Substitutions at the interface of a nanobody and a Vibrio Hpt domain-containing protein

The starting design was a 119-residue nanobody set against a largely helical surface of its target, an Hpt domain-containing protein from Vibrio. All structures and binding outcomes here were computed, with no affinity measurements behind them.

Target sequence: MSSQSLPILDHTVLERIIEDTGREVLPLLFESYRAESSDWMNTINQAIVDKDTEQLEFGVHSLASTSLSLGVLALGHTARKIEHLCLAGKLDEAVTHHQHLVGLLHSSHQALEQFSNELGSDT

Starting binder sequence: QVQLQESGGGLVQAGGSLRLSCAASGIFDHNNIVAWYRQTPGKQRERIAIIIFRTLKSYVDSVKGRFTISRDDAKNTMYLQMNSLIPEDTAVYYCNLIQFEDMSYDKFWGRGTQVTVSS

Structure prediction before any mutation:
């Protein structure tokens, strides 16, 4: 299962962002990402309840784009996989990945918090 | 290629207000960081206001409560409303965009607009 073997974070993406924006932006970036990704997950959850393929596609597209931008890999790629299934009209198959996506959101938030804490301990 | 153009700078009396605009060419989503910087001669550029993704805003202490950053996505334009201006606000003001595209990003700067606050 190739997507499950992906790392949670690509640290090199985050390191480049820090280089260009400064370390002081990182807490704000993670605060915003945590809020945005949680909002998109709420949209995704509701779309599944409503069996709304268009809303599901929109939610996972948005979650994937924001996640990949910060190097949140496993979550971003899983969301992209669900998006492609929605575009193919395969809602039932897309929904089979939902629990994995939820678990990856939790793991991704933990990994970002850990990354932020490790940078705060460096002087 | 995104190009940024600032406008709205000029001379204003202390206590006055100015509104800076930064028009962006091209189409982009909210997957970005937009910011205003300022620079006085002999000093490094200072980021004074920032919007991250859709709504999170932050300001440095020296402008908090007096300046407001905002964006109008329909016009691809970012704004800086500057109230209660003081002579220490005199600087060249630059807009900045970091546009994310998957696992990469591009960084764009405007050319700057001069703000001069007279006492």
């Amino acid at each position: 299962m190739s997507s499950q073997s992906l790392p949670i974070l690509d640290h090199t993406v985050l390191e480049r962002i820090i280089e260009d924006t400064g370390r002081e932006v990182l807490p704000l970036l993670f605060e915003s990402y945590r809020a945005e990704s949680s909002d998109w997950m709420n949209t995704i959850n509701q779309a599944i309840v409503d069996k709304d393929t268009e809303q599901l596609e929109f939610g996972v597209h948005s979650l994937a784009s924001t996640s990949l931008s910060l190097g949140v890999l496993a979550l971003g790629h899983t969301a992209r996989k669900i998006e492609h299934l929605c575009l193919a009209g395969k809602l039932d198959e897309a929904v089979t990945h939902h629990q994995h996506l939820v678990g990856l959101l939790h793991s991704s938030h933990q990994a970002l918090e850990q990354f932020s804490n490790e940078l705060g301990s460096d002087t | 290629q995104v190009q940024l153009q600032e406008s709205g700078g000029g001379l204003v009396q202390a206590g006055g207000s100015l509104r800076l605009s930064c028009a962006a060419s091209g189409i982009f989503d909210h997957n970005n960081i937009v910011a205003w910087y300022r620079q006085t001669p002999g000093k490094q550029r200072e980021r004074i206001a920032i919007i991250i993704f859709r709504t999170l805003k932050s300001y440095v202490d020296s402008v908090k409560g007096r300046f407001t950053i905002s964006r109008d996505d329909a016009k691809n334009t970012m704004y800086l409303q500057m109230n209660s201006l003081i002579p220490e606000d005199t600087a060249v003001y630059y807009c900045n965009l970091i546009q994310f595209e998957d696992m990469s990003y591009d960084k764009f700067w405007g050319r700057g607009t001069q703000v001069t606050v007279s006492s």

Numbering runs sequentially along each chain, without an antibody scheme. In the binder's CDR2, I50, I52, L56 and S58 lay along the target helix from V25 to S32. Binder F53 sat among target L29, S32, Y33, E36, T66 and L70, and binder R54 formed salt bridges with target E36 and D39. CDR3 covered target V13, R16, I17, D20, L68, S69 and L73 and reached R80. N31 in CDR1 hydrogen-bonded to target S65 and S69, and framework R47 paired with target E24.

In step 1, the CDR3 substitution Y105F was predicted to be neutral for binding. Phenylalanine kept the tyrosine's packing against target R16, I17 and D20 but lost its hydrogen bonds to R16 and D20. Those bonds may have mattered little, or new contacts elsewhere in CDR3 may have compensated. The starting design remained the parent, the best design so far and the basis for the next step.

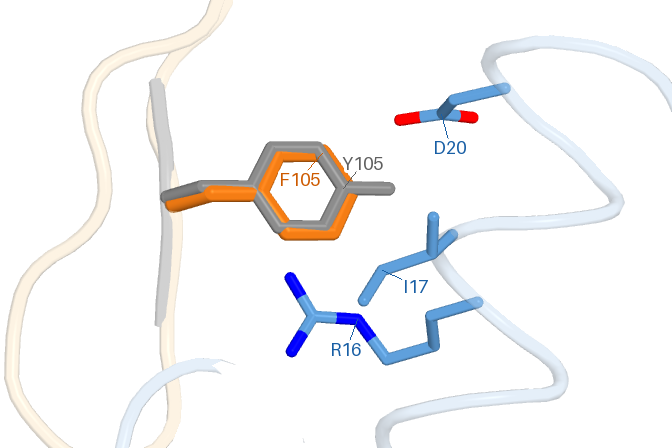
Y105F beside target R16, I17 and D20, with the old side chain gray, the new one orange and target residues blue. The close-ups each come from a single predicted structure, whose polar contacts are dashed; the text goes by what most predictions agree on, which may be fewer bonds.

In step 2, after F100Q and D102Q in CDR3, predicted affinity was reduced. Binder Q100 lost the phenylalanine's contact with target I17. Binder Q102 only grazed target L68, giving up hydrogen bonds to S69 and the salt bridge with R80. Either loss could have contributed, and neither substitution was kept.

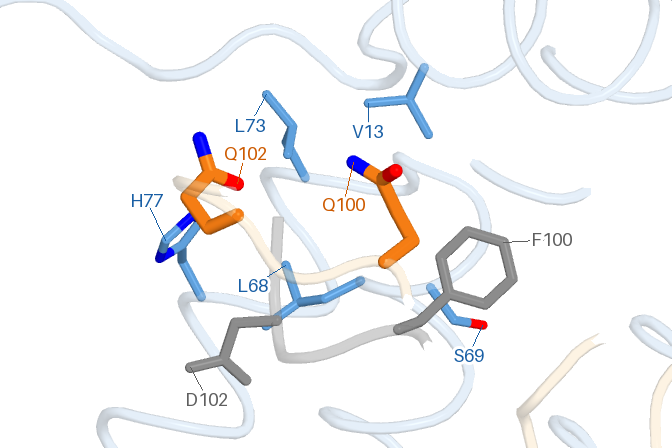
F100Q and D102Q near target L68, S69 and L73, with the old binder laid onto the new pose.

After I52R and R54I in step 3, the modelled binder held the target far more loosely than the parent did. In CDR2, R52 left target L28 and S32 and reached toward S69 and L70, while I54 made no lasting contact. Losing the salt bridges to target E36 and D39, and placing a charge among leucines, were both plausible costs. The pair was dropped.

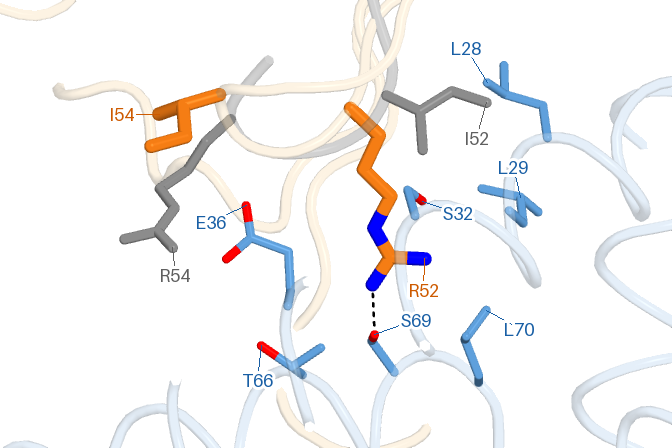
I52R and R54I with target L28, L29, S32, E36, S69 and L70.

With D102L in step 4, the complex was expected to form about as readily as the parent's. The leucine rested against target L68 in place of the aspartate's bonds to S69 and R80. Nonpolar contact apparently could stand in for these polar ones, which hinted, without proving it, that F100Q had been costly in step 2. The parent was unchanged.

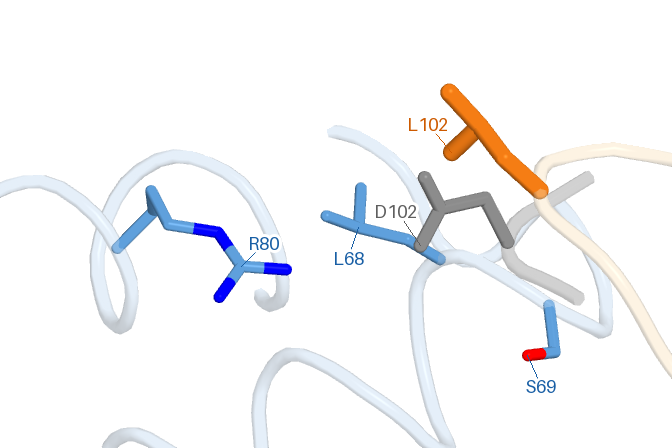
D102L with target L68, S69 and R80.

The N31I and S104E variant of step 5 was predicted to bind more strongly than the parent. In CDR1, I31 traded hydrogen bonds to target S65 and S69 for packing against S65 and T66. In CDR3, E104 formed a salt bridge with target R16, where serine had made no stable contact. The gain could have come from the packing, the charge pair or both, and this variant became the parent.

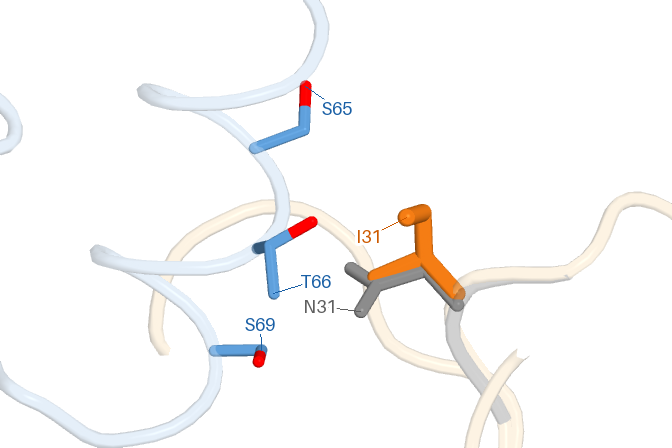
N31I with target S65, T66 and S69.

Applied in step 6, L56Y and I98Y were predicted to be detrimental to binding. Y56 in CDR2 touched target A35 instead of E31. Y98 in CDR3 lay against target D20 and T21 and hydrogen-bonded to the D20 backbone, where isoleucine had only brushed T21. However, binder I31 lost target T66 and binder E104 lost its salt bridge, suggesting that the larger rings disturbed the fit elsewhere. Both were discarded.

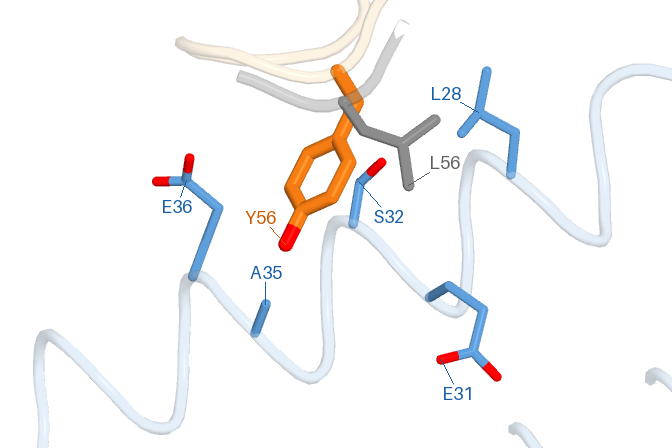
L56Y with target L28, E31, S32 and A35.

In step 7, after K107I in CDR3, computed affinity improved. Isoleucine stayed against target D20 without the lysine's salt bridge, and no other contact changed. The contacts did not explain the gain, although an exposed charge pair often contributes little because water competes for both partners. K107I was carried forward.

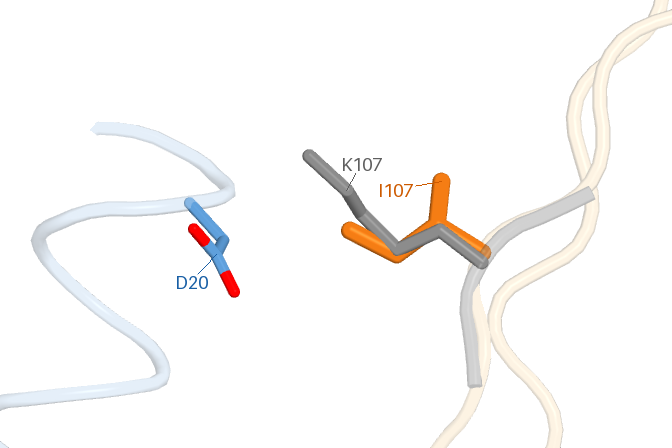
K107I beside target D20.

After F53W, L56V, M103L and Y105H in step 8, the binder was predicted to hold the target more loosely than the parent did. Binder W53 added target L70, binder V56 and L103 kept their predecessors' packing, and binder H105 retained a hydrogen bond to target D20 but not to R16. Elsewhere, binder I52 lost target S32 and binder I31 lost target T66, possibly because the bulkier tryptophan displaced its neighbours. The set was not kept.

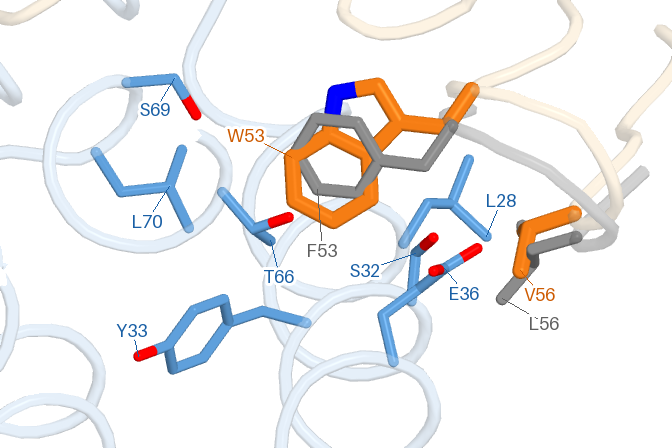
F53W and L56V with target L28, S32, Y33, E36, T66 and L70.

With I31V, F53Y, F100M and M103D in step 9, the complex was expected to form far less readily. Binder D103 lost the methionine's hold on target V13, L68 and L73, a nonpolar patch poorly suited to a carboxylate. Binder M100 lost target I17, binder V31 shifted to target S69, and binder Y53 exchanged target E36 for L29. Reduced hydrophobic contact in CDR3 was a likely contributor, though no substitution was isolated. The parent stood.

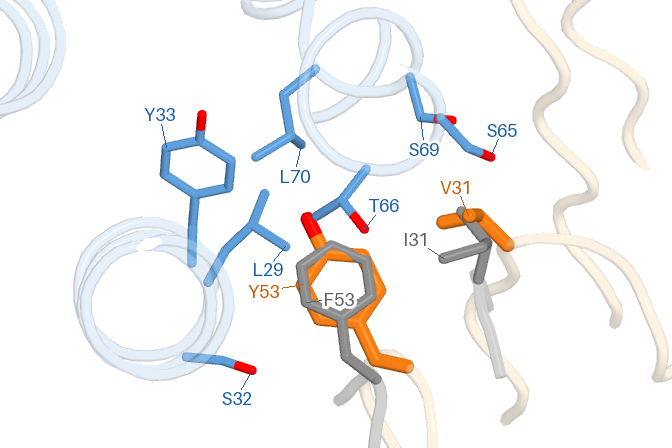
F53Y and I31V with target L29, S32, Y33, S65, T66 and S69.

Step 10 assessed F53W alone, and the variant was computed to bind less strongly than the parent. Tryptophan kept the contacts with target S32, Y33, E36 and T66 and added L70, so lost contacts could not account for the decline. The larger ring may have fitted awkwardly in this parent, and F53 was retained.

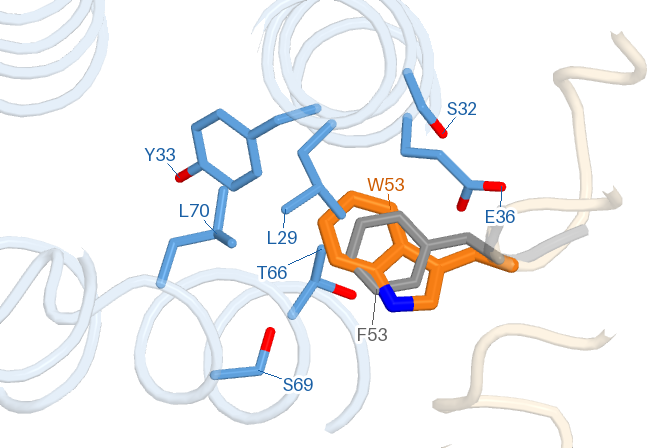
F53W with target S32, Y33, E36, T66 and L70.

Applied in step 11, I52T, D102E, M103Y and Y105H were predicted to benefit binding. In CDR2, T52 stayed against target L28 and L29 and added hydrogen bonds to S32 and the L28 backbone, as a small hydroxyl-bearing side chain can on a helix surface. In CDR3, the longer E102 kept the salt bridge with target R80 while also hydrogen-bonding to S65. Binder Y103 gave up target V13 and L73 but bonded to H77 and the L68 backbone, and binder H105 kept a hydrogen bond to target D20. Binder H30 also engaged target E36. The wider hydrogen-bond network may have driven the gain, and all four substitutions entered the parent together.

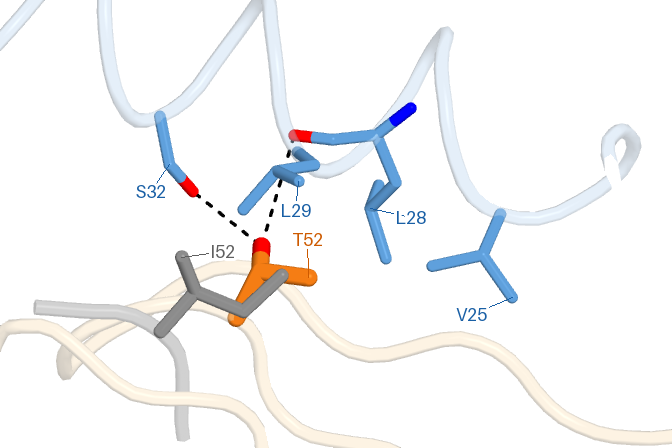
I52T with target V25, L28, L29 and S32.

In step 12, after F53I, L56Y, I98T and E101P, predicted affinity fell sharply. Binder I53 only skimmed target S32 and E36, whereas phenylalanine had also reached L29, Y33 and T66. Binder P101 lost a backbone hydrogen bond to target S69, binder Y56 lost target E31, and binder T98 moved from target D20 to T21. Vacating the aromatic site probably hurt, and proline may have constrained CDR3. None was kept.

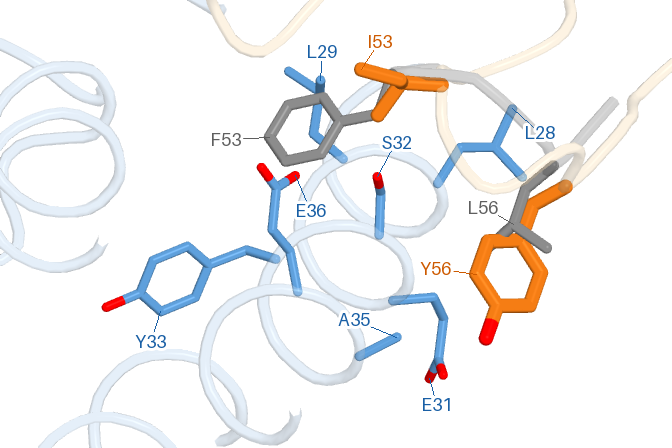
F53I and L56Y with target L29, E31, S32, Y33 and E36.

After I50D, T52L, F53Y and S58T in step 13, the binder's predicted hold was far looser than the parent's. The variant could not be placed reliably, so its contacts were unknown. All four changes lay in CDR2, where a charge facing target V25, or loss of the threonine hydroxyl near target S32, might have disrupted the fit. The parent was retained.

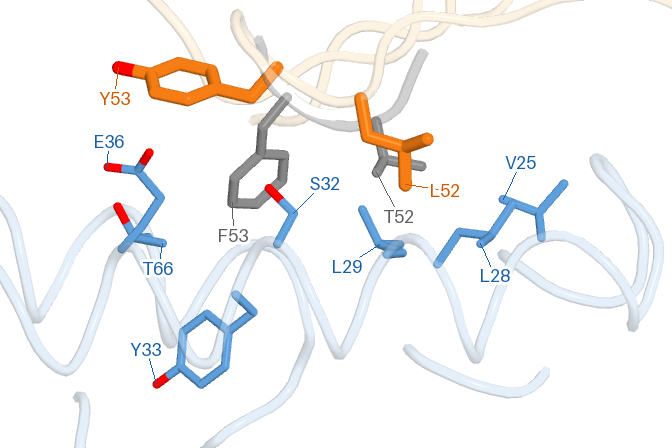
F53Y and T52L with target V25, L28, L29, S32 and Y33.

With I50L, F100Y, Y103I and H105F in step 14, the complex was expected to form much less readily. No dependable binding geometry emerged to show why. In the parent, binder I50 met target V25, binder Y103 and H105 made hydrogen bonds, and binder F100 lay among target I17, L29 and L70, where an added hydroxyl could be unfavorable. The set was dropped.

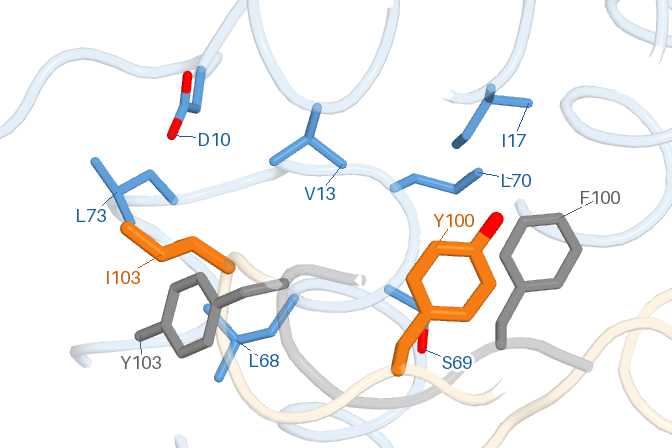
Y103I and F100Y with target V13, I17, L68, L70 and L73.

The T52F, F53N, Y103D and I107H variant of step 15 was predicted to bind far less strongly than the parent. Its position on the target was too uncertain to assign contacts. It put a bulky ring where threonine had fitted against target L28 and S32, removed the rings beside target Y33 and L68, and replaced the isoleucine next to target D20. Any of these might have contributed, and none was carried forward.

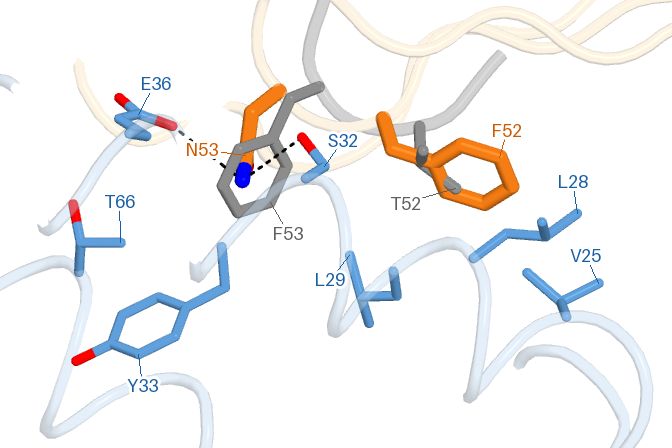
F53N and T52F with target L28, L29, S32, Y33 and E36.

Applied in step 16, I50M, T52H, F53Q and I107F were predicted to be strongly detrimental. Binder M50 still met target V25, binder H52 still hydrogen-bonded to target S32, and binder F107 touched target D20 and T21. Binder Q53, however, made no persistent contact, and binder H30 lost target E36. Removal of the ring at binder position 53 seemed the likeliest cause, though it was not tested alone. The parent stood.

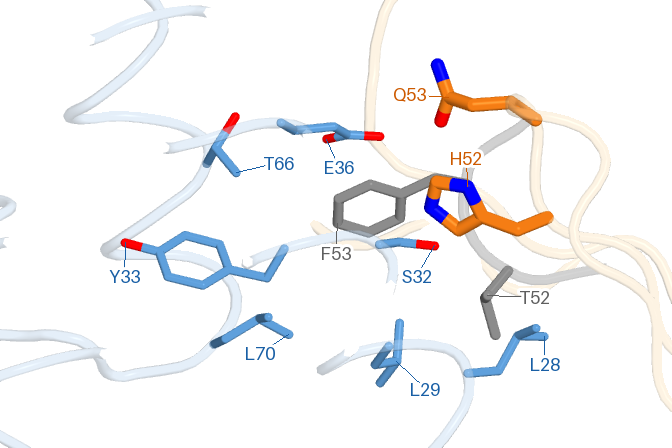
T52H and F53Q with target L28, L29, S32, Y33 and E36.

In step 17, after F53W alone, computed affinity improved. Tryptophan kept target L29, S32, Y33 and E36, gave up T66, and formed a hydrogen bond to E36, which the indole nitrogen can donate and a phenyl ring cannot. Binder R54 also settled against target S32 and A35. In step 10 the same substitution had lacked that hydrogen bond and weakened predicted binding, so the changes of step 11 had probably allowed the ring to sit differently. F53W was adopted.

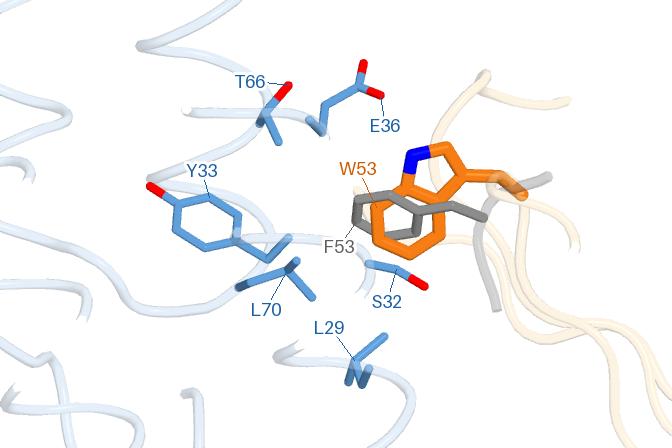
F53W with target L29, S32, Y33, E36 and T66.

After I31Y and E102L in step 18, the modelled binder held the target more loosely than the parent did. Binder Y31 kept target T66 and hydrogen-bonded to E36. Binder L102 stayed against target S65 and L68 but lost the S65 hydrogen bond and the R80 salt bridge. Because leucine had replaced aspartate there without penalty in step 4, either glutamate contributed more in this setting or the tyrosine carried a cost. Neither was kept.

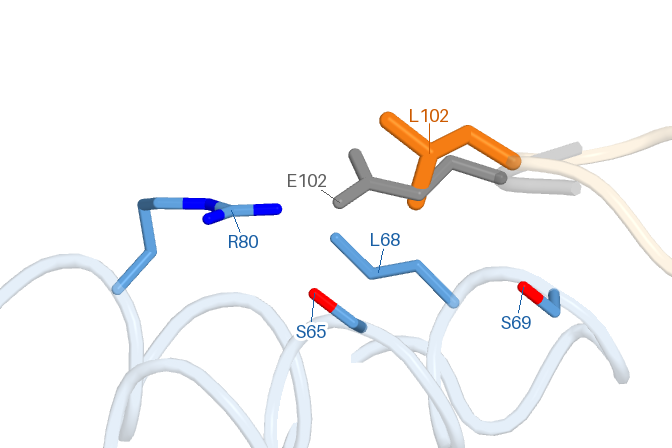
E102L with target S65, L68, S69 and R80.

The best design overall came from step 17 and carried N31I, I52T, F53W, D102E, M103Y, S104E, Y105H and K107I. It was predicted to bind far better than the starting design, and its interface was modelled with confidence.

Final binder sequence: QVQLQESGGGLVQAGGSLRLSCAASGIFDHINIVAWYRQTPGKQRERIAIITWRTLKSYVDSVKGRFTISRDDAKNTMYLQMNSLIPEDTAVYYCNLIQFEEYEHDIFWGRGTQVTVSS

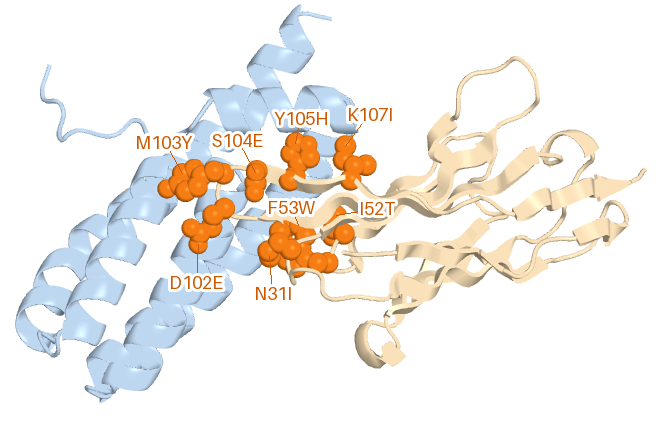
The whole final complex, with the target pale blue, the binder pale orange and side chains that differ from the start as orange spheres.

Overall, the predictions favored a CDR2 anchored by an aromatic ring at binder position 53, against target L29, S32, Y33 and E36. Phenylalanine served, and tryptophan surpassed it only in the background where it hydrogen-bonded to target E36. Around this anchor, the best design placed a small, polar T52 at target S32, nonpolar I50 and L56 at target V25 and L28, and positive R47 and R54 opposite target E24, E36 and D39. In CDR1, it set nonpolar I31 against target T66.

In CDR3, the predictions favored hydrophobic F100 among target I17, L29 and L70, acidic E102 reaching target S65 and R80, and aromatic Y103 against target L68. Binder position 105 accommodated several kinds of ring beside target R16 and I17, and position 107 did better with isoleucine than with lysine. Every variant with a non-aromatic residue at binder position 53, a larger residue at 52, a replacement for F100 or aspartate at 103 fared worse, as did those with tyrosine at 56 or without R54. These changes always came with others, so the predictions argued for avoiding them without establishing the cost of each.